# An antibody Fv against a DUF433 protein

The target was a DUF433 domain-containing protein from Rhodobacterales, and the sequence may cover only one of its domains.

Target: MTATAHIDDLTVNEAAHLAGVSVRKVEKSCEEGIVHKKKYTGYLVKREVFHVPAETVVYTAALKNCANISPNKTFKKRLWRFLRTSRGLGGSFGVADLGEGLLLNLDAIAGTEWSHARSYLAAKNKYLTSDPEILGGEPIIKGTRITCRSVKGRVDAGDTLNDLVEDYDGEIPKEVFEVALTYANSHPVRGRPGAGKPWR

Starting design: VH: QVHLEESGGGLVKPGGSLRLSCVASGFTFSEYIMSWIRQAPGKGLEWLSYIQQLGNPISNADSMKGRFTISRDNARSSLYLQVHSLRVEDTAVYYCARLEFIEDTGSTVFDHWGQGTLVTVSS VL: QSALTQPPSASGTPGQRVTISCSGSSSNIGSYDVHWYQQLPGTAPKLLIYSDNKRPSGVPDRFSGSRSGTSASLAISGLRSEDEADYYCAAFDLVSWYRVFGTGTKVTVL

Co-folded model of the target and the binder:
């Protein structure tokens, strides 16, 4: 089954995780009509979920880090337009001219989050896949049967990523396990209904 | 009416330098990312560089780093490409282009191009 | 250096349909919209198709585009002598984080 894949797009959960904000913050940005979301089945997620552009990480992180400024909708739209037209060419966004003498240093307030988002998106594209013939379509490290879920399981149980590298005789680089872990942390399994919720 | 006019090309010997210019009119130049793209004779299009609205940051193709320098002067609505240490393989038509955001689809495209300026590097 | 591969040439007689493929990867065409540029002999490229299948004002409806998987296609129906040109696909690539052009296809009208 082929769904339209948007590899530069993140699930809402991924964007929130990378920006260090709640999922609600990302969803509110969409409800305001500024960040546009699409619902589709990606190449790793088995069901239709909402996706947002990668620049959403910078948008939501910047607004979080400027929380004492009460920006109006016009400011938010100018920021979003700048992010989308810039696309972080040259590895960064630099300084946004938001009009009326307002300059925003995006590298200072969200540069780390952007760097992580770009690295994650590229690594996800390069190293992760899903194949219906393999483990029911569970997201895996390409060329293996190692699921992202199992990498998270090992780390939750106390193993380090270096332990995983050693267990596979250095044949899988550490950064591959890092992206698998980030994916799994961004897409928690629903194997324990109501964990942290009333019963659930 | 959007217009882009390149100039500064010509015949130069290997090892030489040129400064290419592009003068823009018909739009607010400072609001747009600008780019240089070249095309060697009989070859395809090769992206060289982008420059952000305020002149930084810039982005260059890896193969061009160290020899090509993009800059802009928003007061004069002008884009520049300084090319150094020219080689025969740098012979090409050099185009400036405007990068536009298409709101209804979220796409970015090179929606307007200049006519190009020819640089010929010949021993 | 080009991440997008096109056939070097295509040909047809007037009135025929010609298609041009553009092959990429999951990091470009698989994730992002494809655009097409037409370059008539001796002229600068012009935007022909954007966002996979949309035409700018002034582009006739005999030009159409599509994208599926990691490939895109430009079709020219009702081929005319003025369609003799080079055609380039383009897309954003998330690995390099910039726009890439296809290798180009010369269309010849016989």
């Amino acid at each position: 089954m082929t769904a339209t894949a948007h590899i530069d797009d993140l699930t809402v959960n991924e964007a929130a995780h990378l920006a260090g904000v709640s999922v609600r913050k990302v969803e509110k940005s969409c409800e305001e009509g500024i960040v546009h979301k699409k619902k589709y089945t990606g190449y790793l997620v088995k069901r239709e979920v909402f996706h947002v552009p990668a620049e959403t990480v910078v948008y939501t992180a910047a607004l979080k880090n400027c929380a004492n400024i009460s920006p109006n909708k016009t400011f938010k739209k100018r920021l979003w337009r700048f992010l989308r037209t810039s696309r972080g060419l040259g590895g960064s966004f630099g300084v946004a001219d938001l009009g009326e003498g307002l300059l925003l240093n995006l590298d200072a307030i969200a540069g780390t989050e952007w760097s992580h988002a770009r690295s994650y998106l590229a690594a996800k594209n390069k190293y992760l896949t899903s194949d219906p013939e393999i483990l029911g379509g569970e997201p895996i490290i390409k060329g293996t049967r190692i699921t992202c879920r199992s990498v998270k399981g090992r780390v939750d149980a106390g193993d380090t990523l270096n332990d995983l590298v050693e267990d596979y005789d250095g044949e899988i680089p550490k950064e591959v396990f890092e992206v698998a872990l980030t994916y799994a942390n961004s897409h928690p399994v629903r194997g324990r209904p109501g964990a942290g919720k009333p019963w659930r | 009416q959007v217009h882009l006019e390149e100039s500064g090309g010509g015949l130069v010997k290997p090892g030489g330098s040129l400064r290419l210019s592009c003068v823009a009119s018909g739009f607010t130049f400072s609001e747009y990312i600008m780019s240089w793209i070249r095309q060697a004779p009989g070859k395809g299009l090769e992206w060289l560089s982008y420059i952000q609205q305020l002149g930084n940051p810039i982005s260059n193709a890896d193969s061009m780093k160290g020899r090509f320098t993009i800059s802009r002067d928003n007061a004069r609505s002008s884009l520049y490409l300084q090319v150094h240490s020219l080689r025969v393989e740098d012979t090409a038509v050099y185009y400036c282009a405007r990068l536009e955001f298409i709101e209804d689809t979220g796409s970015t495209v090179f929606d307007h191009w200049g006519q190009g300026t020819l640089v010929t590097v010949s021993s | 250096q080009s991440a997008l591969t096109q056939p070097p040439s295509a040909s047809g007689t007037p009135g025929q349909r010609v298609t041009i493929s553009c092959s990429g990867s999951s990091s470009n065409i698989g994730s992002y919209d494809v655009h097409w540029y037409q370059q008539l002999p001796g002229t600068a490229p012009k935007l022909l198709i954007y966002s996979d299948n949309k035409r700018p004002s002034g582009v006739p409806d005999r030009f159409s585009g599509s994208r599926s998987g990691t490939s895109a296609s430009l079709a020219i129906s009702g081929l005319r002598s003025e369609d003799e040109a080079d055609y380039y696909c383009a897309a954003f690539d998330l690995v390099s984080w910039y726009r890439v052009f296809g290798t180009g296809t010369k269309v010849t009208v016989l």

Every effect described here rests on a computed assessment of a predicted structure, not on measurement. Numbering is sequential along each chain; antibody residues are marked heavy or light, and all others belong to the target.

In the starting design, heavy CDR2 lay against Phe82, Leu89 and the stretch from Phe93 to Asp97, while heavy CDR3 met the helix at Arg84 and Thr85. Light CDR3 reached Arg87 and the helical face from Trp114 to Asn125, and light CDR1 touched His6 and Asn125. Each step was built on the best design so far, called the working design, and compared with it.

## The helical face and the strand

Step 1 was light p.Leu94Phe + light p.Trp97Phe. The leucine had packed against Ala122 and Asn125; the tryptophan had covered Trp114, Arg118 and Leu121 and hydrogen-bonded to the Arg87 backbone. The predicted binding verdict was strongly unfavorable. Light Phe94 shifted to Ile7, and light Phe97 kept only Arg118. The smaller ring, lacking a hydrogen-bond donor, may have been responsible, though the swaps were not separated.

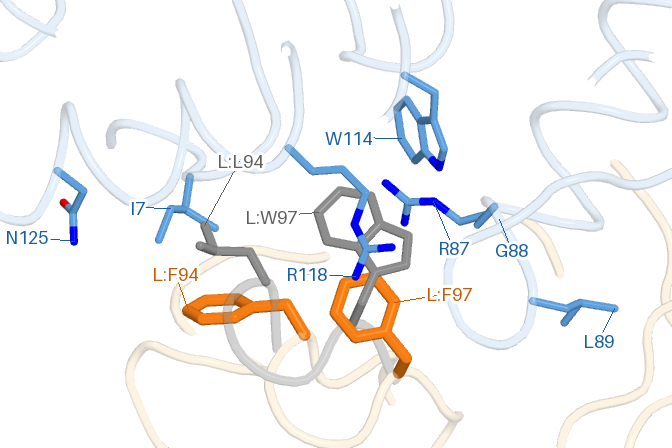
Light p.Leu94Phe + light p.Trp97Phe near Ile7, Arg87, Trp114 and Arg118, with old side chains gray, new ones orange and target residues blue. These views use one predicted model apiece and draw its polar contacts as dashes; a bond that most other predictions lack is treated as absent in the text.

Step 2 paired heavy p.Leu54Trp + light p.Ser26Tyr. The leucine had rested on Val95 and Asp97, and the serine had hydrogen-bonded to Asn125. Predicted affinity declined steeply from the working design. No reliable complex emerged, so crowding by either large ring was only a guess.

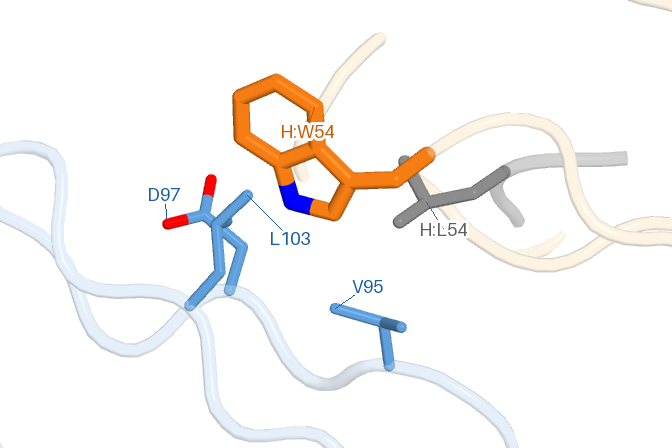
Heavy p.Leu54Trp beside Val95, Asp97 and Leu103.

Step 3, heavy p.Leu54Asp + heavy p.Ser59Ile, changed the same leucine and a serine lying against Leu89. By the model's account, this likely diminished binding greatly. The antibody's placement was uncertain. A carboxylate near Asp97 could have been repelled, but no contacts were available to support this.

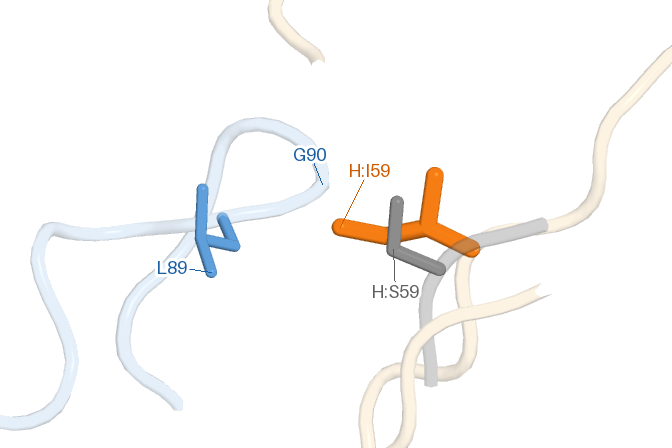
Heavy p.Ser59Ile beside Leu89 and Gly90.

Step 4 was heavy p.Leu99Arg + light p.Trp97Leu. The leucine had only grazed Thr85, whereas the tryptophan had bridged Arg87 and the helical face. Following these swaps, predicted binding was sharply reduced. With no dependable pose, both the lost indole and the added charge near an arginine-rich surface remained suspects.

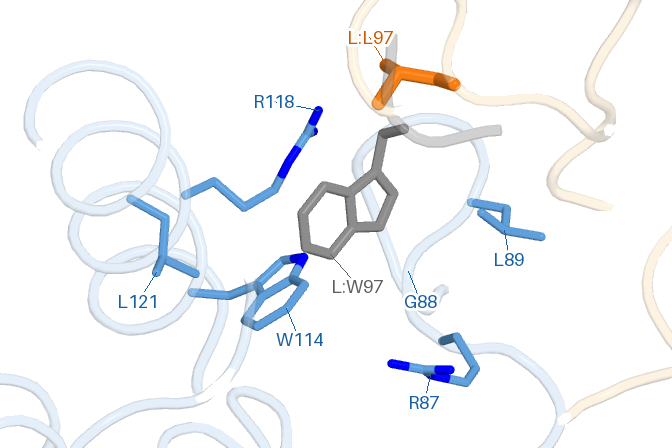
Light p.Trp97Leu among Arg87, Trp114, Arg118 and Leu121.

Step 5, heavy p.Leu54Gly + light p.Ser26His, revisited the residues touching Val95, Asp97 and Asn125. The computed verdict was again very unfavorable. The binding arrangement was unresolved, leaving the cause open, and the starting design remained the working design.

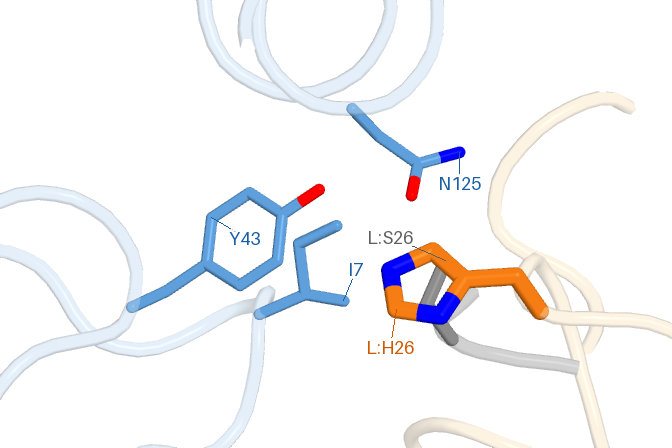
Light p.Ser26His near Ile7, Tyr43 and Asn125.

## The N-terminal loop and the backbone around Val95

Step 6 combined heavy p.Pro57Ala + light p.Ser31Gly. The proline had packed on Phe93, and the serine's backbone had hydrogen-bonded to His6. Predicted affinity improved, and this became the working design. Heavy Ala57 met Ser92, while light Gly31 formed a backbone-to-backbone hydrogen bond with Ile7. Light Tyr32 also gained His6, and heavy Asn56 bonded to the Val95 backbone. Added flexibility may have let the loops settle closer, outweighing contacts lost at Arg84 and Arg87.

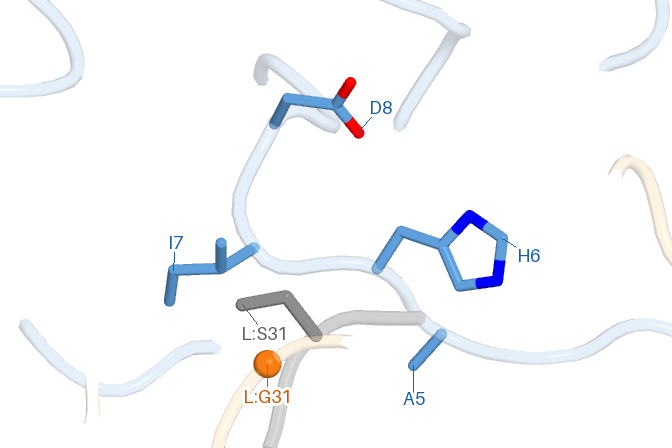
Light p.Ser31Gly beside Ala5, His6, Ile7 and Asp8.

Step 7 was heavy p.Gln52Val + heavy p.Leu54Asn. The glutamine had packed on Phe82 and Leu89 and bonded to the backbone of Phe93 and Val95; the leucine now only brushed Val95 and Asp97. The model suggested that binding was likely diminished. Heavy Val52 made no lasting contact, and heavy Asn54 gained a bond to the Val95 backbone as heavy Asn56 lost its own. Valine probably could not replace glutamine's reach and polar tip.

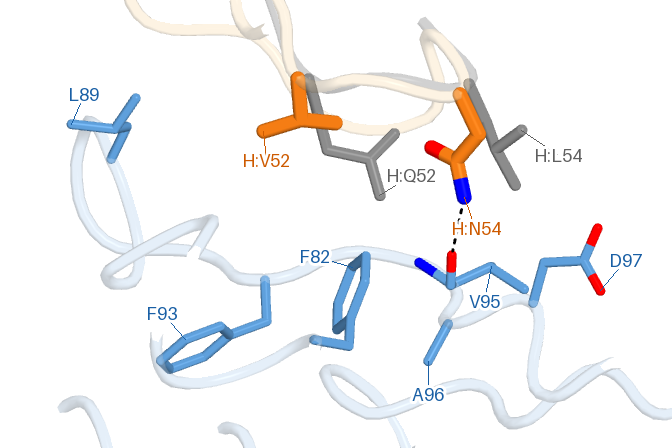
Heavy p.Gln52Val + heavy p.Leu54Asn near Phe82, Leu89, Phe93 and Val95.

## The surfaces flanking the glycine-rich loop

Step 8 made one swap, light p.Trp97Ile, where the indole had packed on Asp8, Gly90, Trp114 and Arg118. Afterward, modelled binding was greatly reduced. The isoleucine merely skimmed Arg87, Gly88 and Arg118, and neighboring light Leu94 let go of Leu121 and Asn125. This isolated change suggested that hydrophobicity was not enough and that the site needed tryptophan's broad, flat surface.

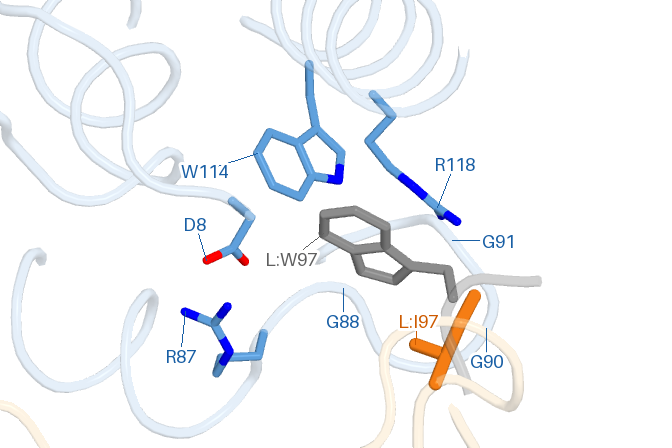
Light p.Trp97Ile among Asp8, Gly90, Trp114 and Arg118.

Step 9 was heavy p.Ala57Pro + heavy p.Glu100Ala. The alanine had touched Ser92, and the glutamate had no stable partner. The predicted verdict was neutral, so the working design stayed. The restored proline packed on Phe93 and Gly94, while heavy Gln52 and heavy Asn56 each lost a contact with Val95. This hinted, without isolating it, that light Gly31 had mattered more in step 6.

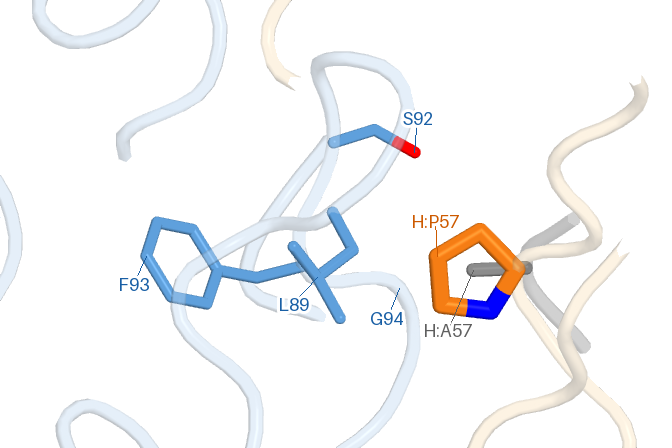
Heavy p.Ala57Pro beside Ser92, Phe93 and Gly94.

Step 10, heavy p.Asn56Thr, replaced a residue that had packed on Gly94 and Val95 and bonded to the Val95 backbone. Computed affinity rose above that of the working design, and the swap was kept. Threonine preserved both the bond and the packing at Val95, and light Phe92 regained Arg87. Its branched side chain may have suited the strand, offering a hydroxyl for the backbone and a methyl for packing.

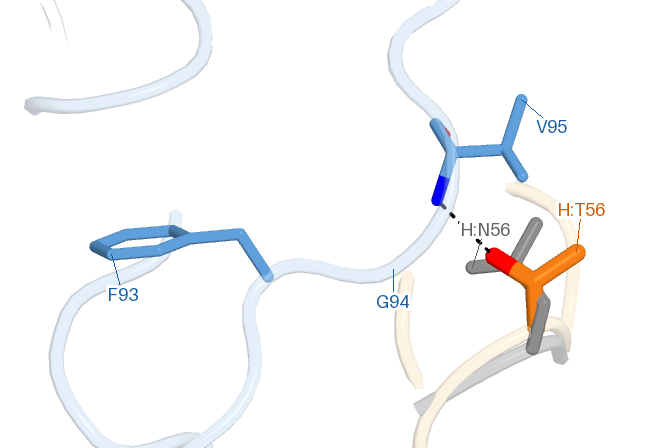
Heavy p.Asn56Thr beside Phe93, Gly94 and Val95.

Step 11 was light p.Phe92Leu + light p.Trp97Phe. The phenylalanine had lain against Arg87, and the tryptophan against Asp8, Gly90, Trp114 and Arg118. According to the model, binding was likely much weakened. Light Leu92 scarcely reached Gly88, and light Phe97 held only Gly90 and Arg118. Aromatic faces pack well against arginine, so shrinking or removing either could have contributed.

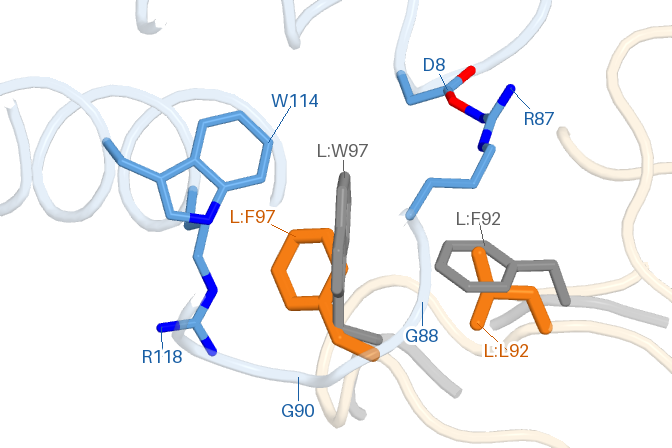
Light p.Phe92Leu + light p.Trp97Phe near Arg87, Gly90, Trp114 and Arg118.

## Around His6, Thr85 and Leu89

Step 12, heavy p.Thr105Ser + heavy p.Thr108Asn, altered residues that had lightly touched His6 and Arg87, respectively. Predicted binding was essentially unaltered, and neither swap was retained. Heavy Ser105 bonded to His6 through its backbone, and heavy Asn108 grazed Thr85 and Arg87. These side chains seemed peripheral.

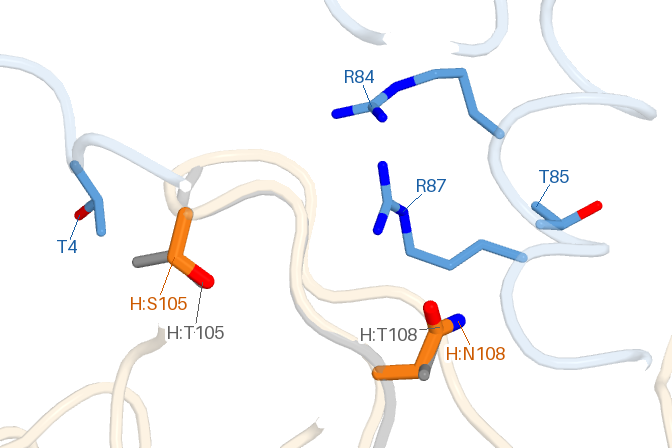
Heavy p.Thr105Ser + heavy p.Thr108Asn near Thr4, Arg84, Thr85 and Arg87.

Step 13 was heavy p.Ser59Thr + light p.Ser26Thr. The heavy serine had packed on Leu89, and the light serine had brushed Ile7 and Asn125. The modelled verdict was neutral, leaving the working design unchanged. Heavy Thr59 added a bond to the Leu89 backbone and packing on Gly90, while light Thr26 bonded to Asn125 through its backbone. The extra bonds perhaps only replaced bonds to water.

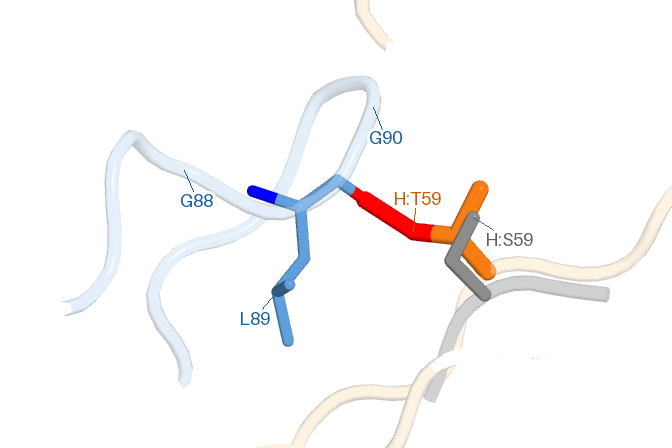
Heavy p.Ser59Thr beside Gly88, Leu89 and Gly90.

Step 14 joined light p.Asp33Pro + light p.Arg99Asn. The aspartate had hydrogen-bonded to His6, and the arginine to the Arg87 backbone. Predicted affinity improved on the working design, and both swaps were carried forward. Light Pro33 packed on His6, and light Asn99 had no persistent contact. Leu89 traded heavy Gln52 and heavy Ser59 for heavy Tyr50 and light Phe92. Either a stiffer loop or less positive charge near Arg87 might have helped.

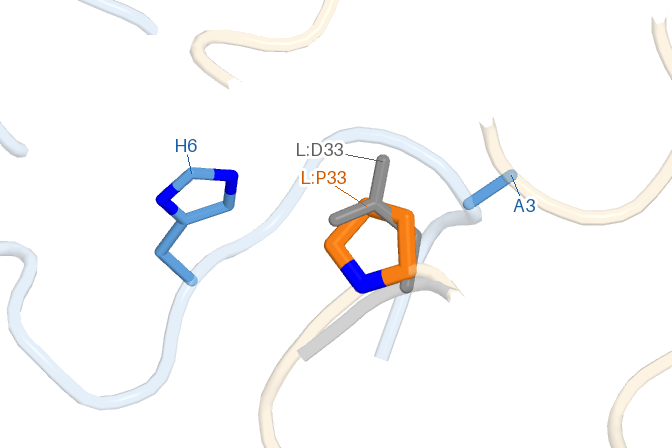
Light p.Asp33Pro beside Ala3 and His6.

Step 15, heavy p.Ile33Val, shortened a side chain packed against Ser86 and Leu89. The model indicated likely no effect on binding, and the isoleucine stayed. Valine touched these residues only faintly, but heavy Gln53 gained packing on Ser86, possibly compensating.

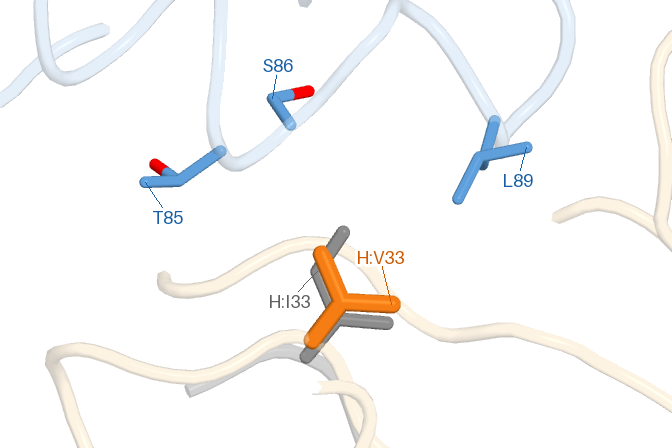
Heavy p.Ile33Val beside Thr85, Ser86 and Leu89.

## The whole interface

The best design came from step 14 and carried heavy p.Asn56Thr + heavy p.Pro57Ala + light p.Ser31Gly + light p.Asp33Pro + light p.Arg99Asn. It was predicted to bind far better than the start, with a confidently modelled interface.

Final design: VH: QVHLEESGGGLVKPGGSLRLSCVASGFTFSEYIMSWIRQAPGKGLEWLSYIQQLGTAISNADSMKGRFTISRDNARSSLYLQVHSLRVEDTAVYYCARLEFIEDTGSTVFDHWGQGTLVTVSS VL: QSALTQPPSASGTPGQRVTISCSGSSSNIGGYPVHWYQQLPGTAPKLLIYSDNKRPSGVPDRFSGSRSGTSASLAISGLRSEDEADYYCAAFDLVSWYNVFGTGTKVTVL

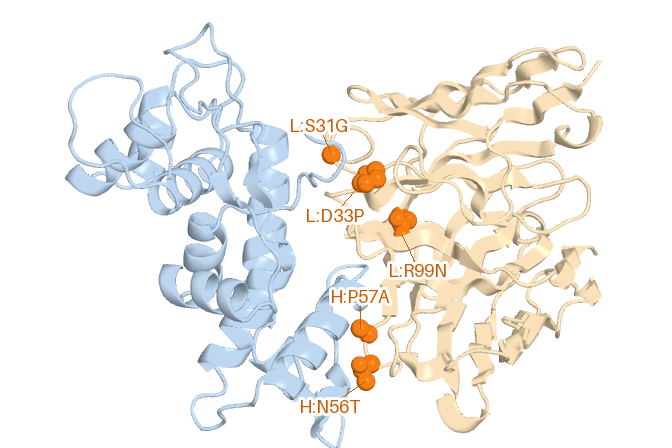
The final complex, with the target pale blue, the antibody pale orange and side chains differing from the start as orange spheres.

The predictions most clearly favored tryptophan at light 97, spanning Asp8, the Arg87–Gly90 loop and the helical face. Along the strand, they favored backbone hydrogen bonds from heavy Gln52 and a small, branched hydroxyl at heavy 56. Near His6 and Ile7, they favored light Gly31 and light Pro33, although each arrived with another swap. Aromatic packing from heavy Tyr50, heavy Phe101 and light Phe92, and a salt bridge from heavy Glu103 to Arg81, also supported the modelled interface.

Conservative changes at heavy 33, 59, 105 and 108 made little predicted difference. The predictions argued against smaller side chains at light 97 and, less firmly, against replacing heavy Leu54, which was only ever changed in pairs but lowered predicted binding each time.